Minibinder design against a bacterial tetratricopeptide repeat protein

Target sequence: MKRMAILYGFLIGFVFLTGCTNKHYKNHYDLGKWYSDKGLVNEAILEFKAATRSDPNQYEAHLQLAIAYTKKGWYEYAIKEAETAFDLHPSDETYKLIQVIRDKRSLLPFEESINAEK

Starting binder, 93 residues: DDDDEDEIILFMLRRAARAVIFYLARKQGGGSGSTLRALFDLEDVDEADREVYDDYSYDEMQKFLRLVAQAVSNTDNPVLKKLMKILMAAASA

The site is mainly helical. Binder helix 1 lies along the target's hydrophobic N-terminal stretch and reaches its Y25, W34 and E47. Helix 3 faces target L46, R53, W74 and Y77, and helix 4 covers the target's Y35 to E43. All structures and binding effects here come from a model and its interface score, not from measurement. Each round makes replacements in the template, the best binder so far.

Round 1 is E51L+Y53G in helix 3, where E51 hydrogen-bonds to target Y77 and Y53 packs against target L46. The pair is predicted to be strongly deleterious, and the model cannot place the binder reliably. Lost hydrogen bonding, lost packing or a helix loosened by glycine could each be responsible.

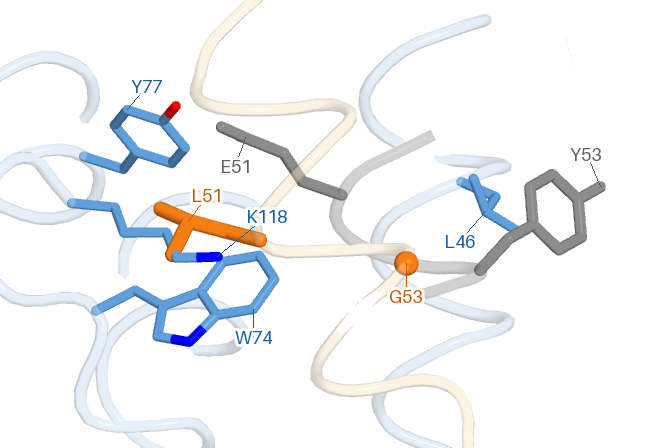
E51L+Y53G overlaid on the earlier pose, with old side chains gray, new ones orange, and target L46, W74, Y77 and K118 blue. In every panel, a dashed line is a polar contact in that particular model; the text counts only contacts that most of the models share.

Round 2 combines Q28E+F64N. Q28 grazes target Y8, while F64 in helix 4 rests on target Y35, L40 and E43. Predicted affinity is lower. E28 makes no stable contact, and N64 hydrogen-bonds to target E43 but leaves Y35, suggesting that a polar bond is a poor trade for aromatic packing here.

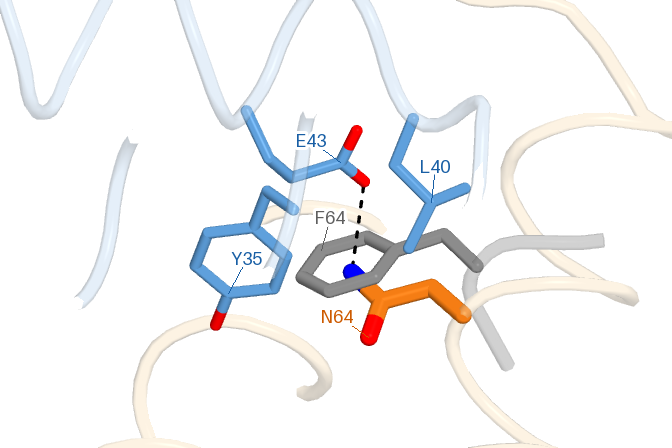
F64N with target Y35, L40 and E43.

In round 3, L87A trims a helix 5 leucine that lies against target L11. The change is predicted to be neutral and is not kept. Alanine hardly reaches L11, so that packing seems dispensable, or is offset by new contacts with target Y8, F16 and G19.

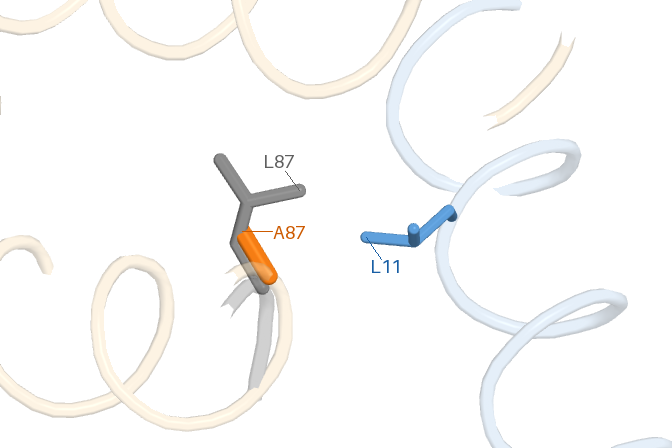
L87A beside target L11.

Round 4 makes L24Q in helix 1, where the leucine packs against target Y8. This is predicted to boost binding and becomes the template. Q24 has no lasting target contact, and the binder shifts, giving up contacts with target F14, G19 and N22. The contacts do not explain the gain.

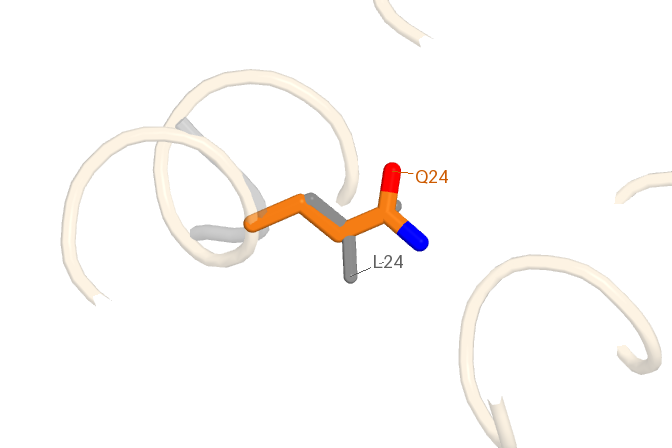
L24Q, with the old binder overlaid on the new pose and no target residue near enough to draw.

Round 5 tests E60L+K63Y in helix 4. E60 hydrogen-bonds to target N42, and K63 leans on target L40. The variant is far inferior by the score and has no dependable pose. Swapping charged side chains for bulky hydrophobic ones may disturb this partly polar patch, though their effects cannot be separated.

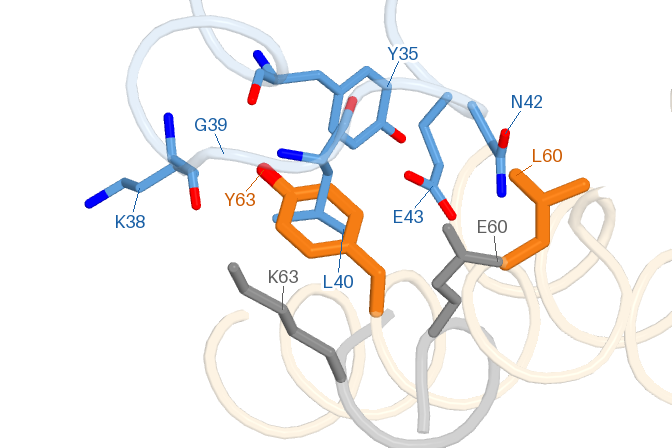
E60L+K63Y overlaid on the earlier pose, near target Y35, K38, G39, L40, N42 and E43.

Round 6 is E51F alone, replacing the glutamate that packs against and hydrogen-bonds to target Y77. Predicted affinity is much lower. In a shifted pose, F51 lies against target Y69, W74 and Y77. Its ring cannot make the glutamate's hydrogen bond, and the added aromatic contact apparently does not compensate.

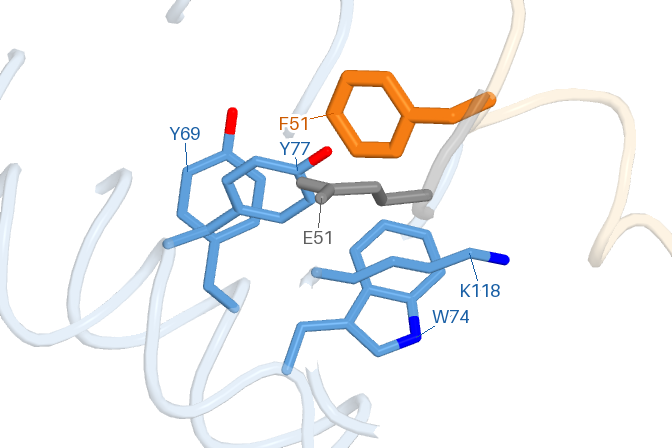
E51F with target Y69, W74, Y77 and K118.

Round 7 pairs L10F+E51Q. L10 in helix 1 brushes target T18, and E51 has its bond to target Y77. The pair is predicted to diminish binding. The pose moves, with F10 on target F14 and T18, and Q51 on target W74 and Y77 without the hydrogen bond. Binder D55 also loses its salt bridge to target K72. A preference for carboxylate at 51 would fit all its variants, though L10F may contribute.

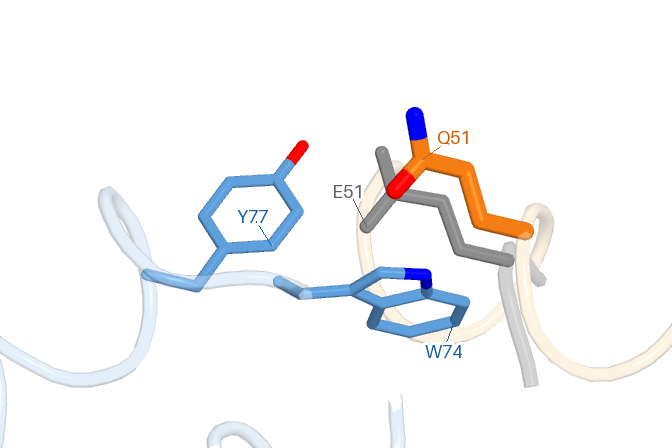
E51Q by target W74 and Y77, with the old binder overlaid on the new pose.

Round 8 is R14Y+F64L. In this template R14 has no persistent target contact, while F64 sits on target Y35, L40 and E43. The result is inferior by the score. The binder shifts, and Y14 spreads over target F14, V15, T18, G19 and N22. L64, like N64, fails to reach target Y35, which hints that the ring matters, although neither was tested alone.

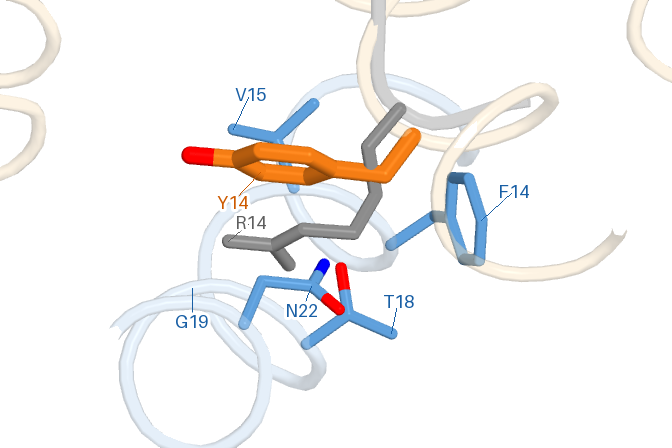
R14Y among target F14, V15, T18, G19 and N22, with the old binder overlaid on the new pose.

Round 9 introduces E5V+Y56I. E5 makes no regular contact, and Y56, in the loop after helix 3, packs against target N42 and E43 and hydrogen-bonds to the latter. The pair is predicted to be beneficial, and both enter the template. V5 stays off the target, and I56 keeps only N42. As the pose adjusts, binder E51 gains a salt bridge to target K118, V52 trades target W74 for I45, and E60 bonds to the backbone of target V41. The smaller residue at 56 may allow this reseating, but E5V could share the credit.

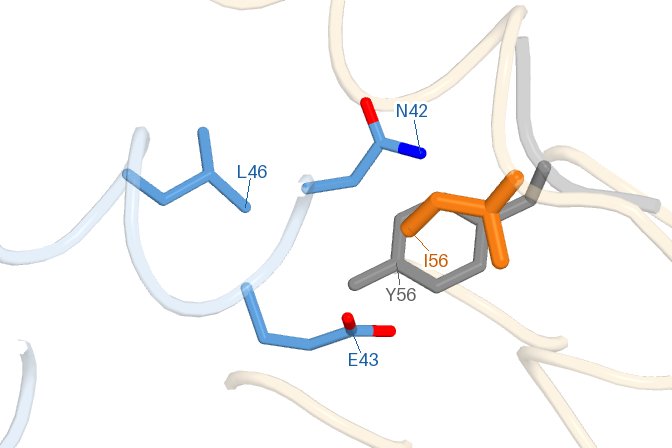
Y56I with target N42, E43 and L46.

Round 10 makes F11V+F40H. F11 in helix 1 nestles among target N22, Y25, H28, L31 and E47, whereas F40 in helix 2 has no stable target partner. Binding is predicted to weaken. The pose changes, V11 retains only target Y25, and H40 stays out of contact. Valine is probably too small to fill the space the ring occupied.

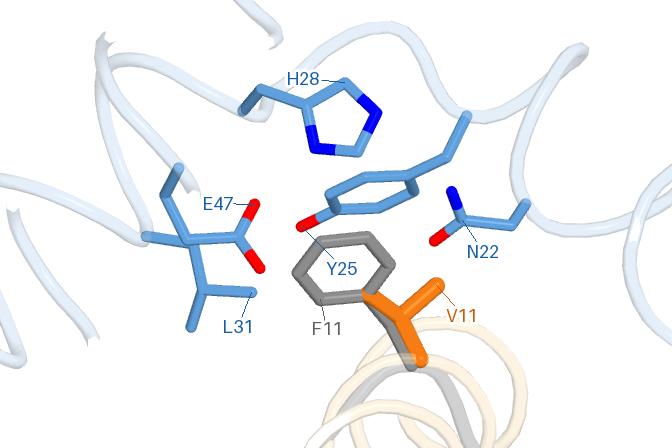
F11V among target N22, Y25, H28, L31 and E47, with the old binder overlaid on the new pose.

In round 11, N77L alters a loop residue with no sustained target contact. The score is essentially unchanged and the template stays. Leucine finds no partner either, which likely explains the indifference.

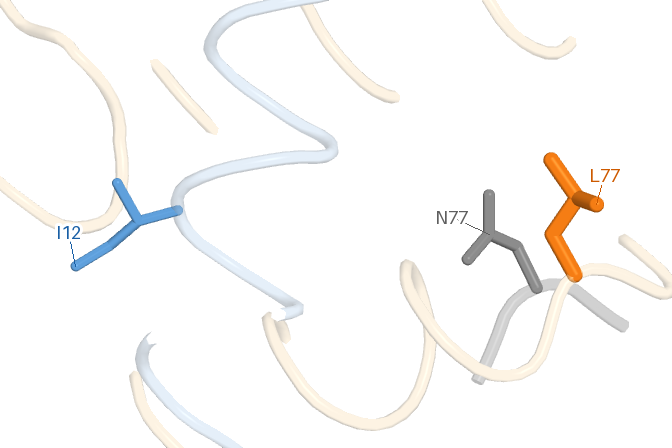
N77L near target I12.

Round 12 is E7D+D41N. E7 in helix 1 is not steadily engaged, and loop residue D41 just skims target F16. The pair is predicted to be neutral and is not adopted. Neither new side chain holds a contact, consistent with peripheral positions.

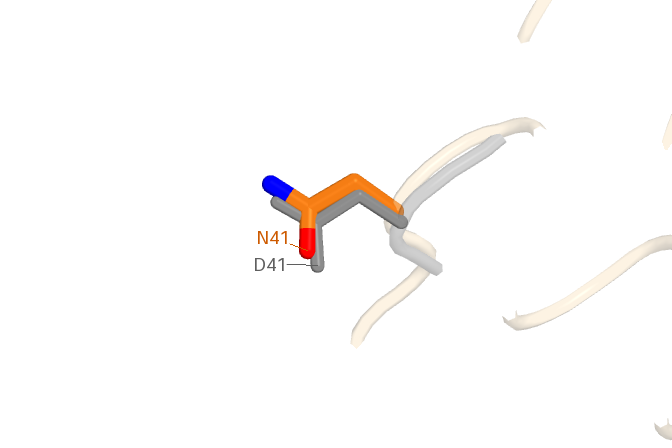
D41N, with the old binder overlaid on the new pose and no target residue within drawing range.

Round 13 tries D46E+D49Q. Loop residue D46 only grazes target R53, while D49 in helix 3 packs against target L46 and forms salt bridges with target K49 and R53. The outcome is predicted to be deleterious. E46 now bridges to R53, but Q49 keeps only its packing, and the shifted pose separates binder E51 from target K118. An acid at 49 seems better placed to serve this basic patch.

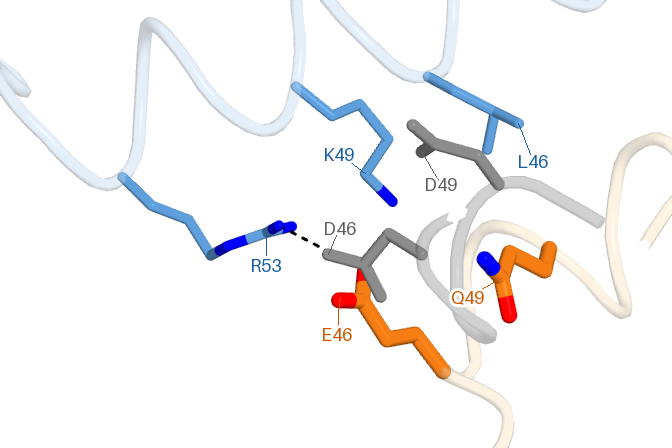
D46E+D49Q with target L46, K49 and R53.

Round 14 combines D41P+E60D. D41 lightly touches target F16. E60 hydrogen-bonds to target N42 and the backbone of V41 and N42, close to the like-charged target E43. Predicted affinity is about level, so the template stands. P41 is out of contact, and D60 packs against target L40 without the old bonds. The shifted pose adds a salt bridge from binder D4 to target K23, which may offset the loss.

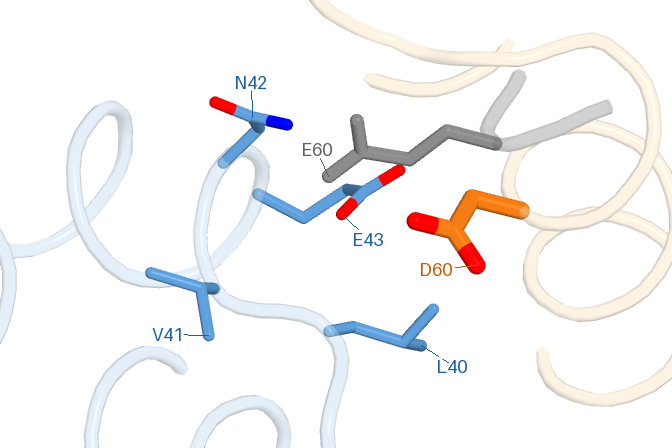
E60D with target L40, V41, N42 and E43.

Round 15 is D2E, at an N-terminal position with no consistent target contact. It is neutral by the score and is left out. E2 remains unengaged, as might be expected of a conservative swap outside the interface.

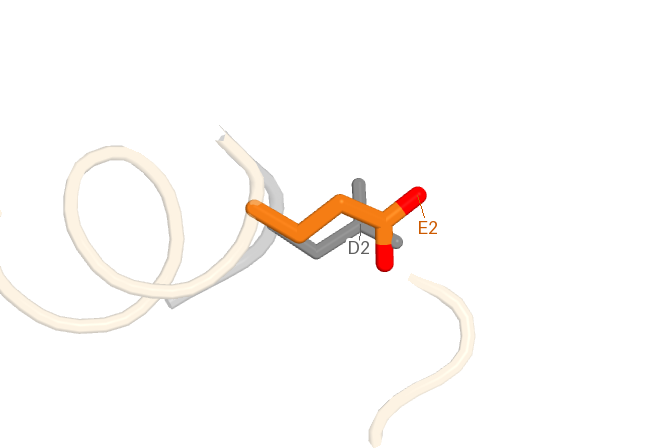
D2E, with no target residue close enough to show.

Round 16 makes E60A, removing the side chain that bonds to target V41 and N42. This is predicted to diminish binding sharply. A60 scarcely reaches N42, the binder moves, and its E51 loses target K118. Since aspartate was tolerated without those bonds, acidic or polar character at 60 may matter more than any particular bond.

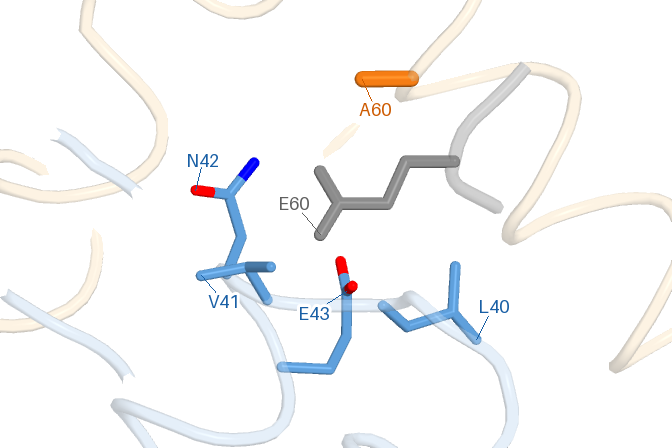
E60A with target L40, V41, N42 and E43.

The best design overall carries E5V+L24Q+Y56I. It is superior to the start by the score, and its interface is modelled with confidence.

Final sequence: DDDDVDEIILFMLRRAARAVIFYQARKQGGGSGSTLRALFDLEDVDEADREVYDDISYDEMQKFLRLVAQAVSNTDNPVLKKLMKILMAAASA

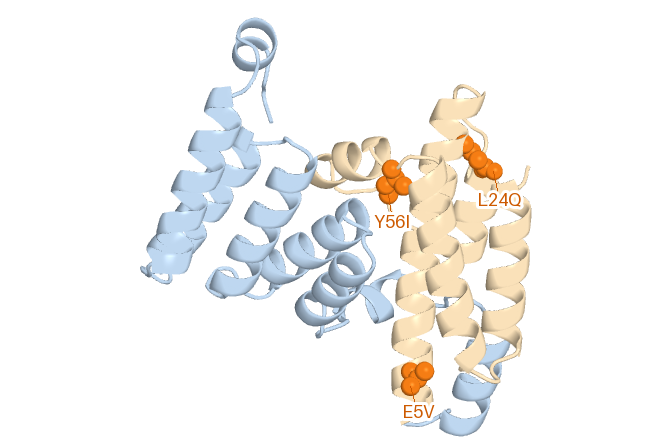
The final complex, with the target pale blue, the binder pale orange and the side chains changed from the start as orange spheres.

For this target, the predictions favor a binder with acidic and aromatic anchors. The clearest cases, each supported by a single replacement, are glutamate at 51, facing target Y77 and K118, and an acid at 60, near target N42. Paired replacements suggest keeping D49 against target K49 and R53, F11 in the pocket around target Y25, H28 and L31, and F64 against target Y35. Glutamine is preferred to leucine at 24, and isoleucine at 56 is favored together with valine at 5. Binder positions 2, 7, 41, 77 and 87 tolerate the changes tried. The predictions argue against making 51 or 60 hydrophobic, neutralizing 49 or shrinking the rings at 11 and 64, even when a replacement brings new contacts.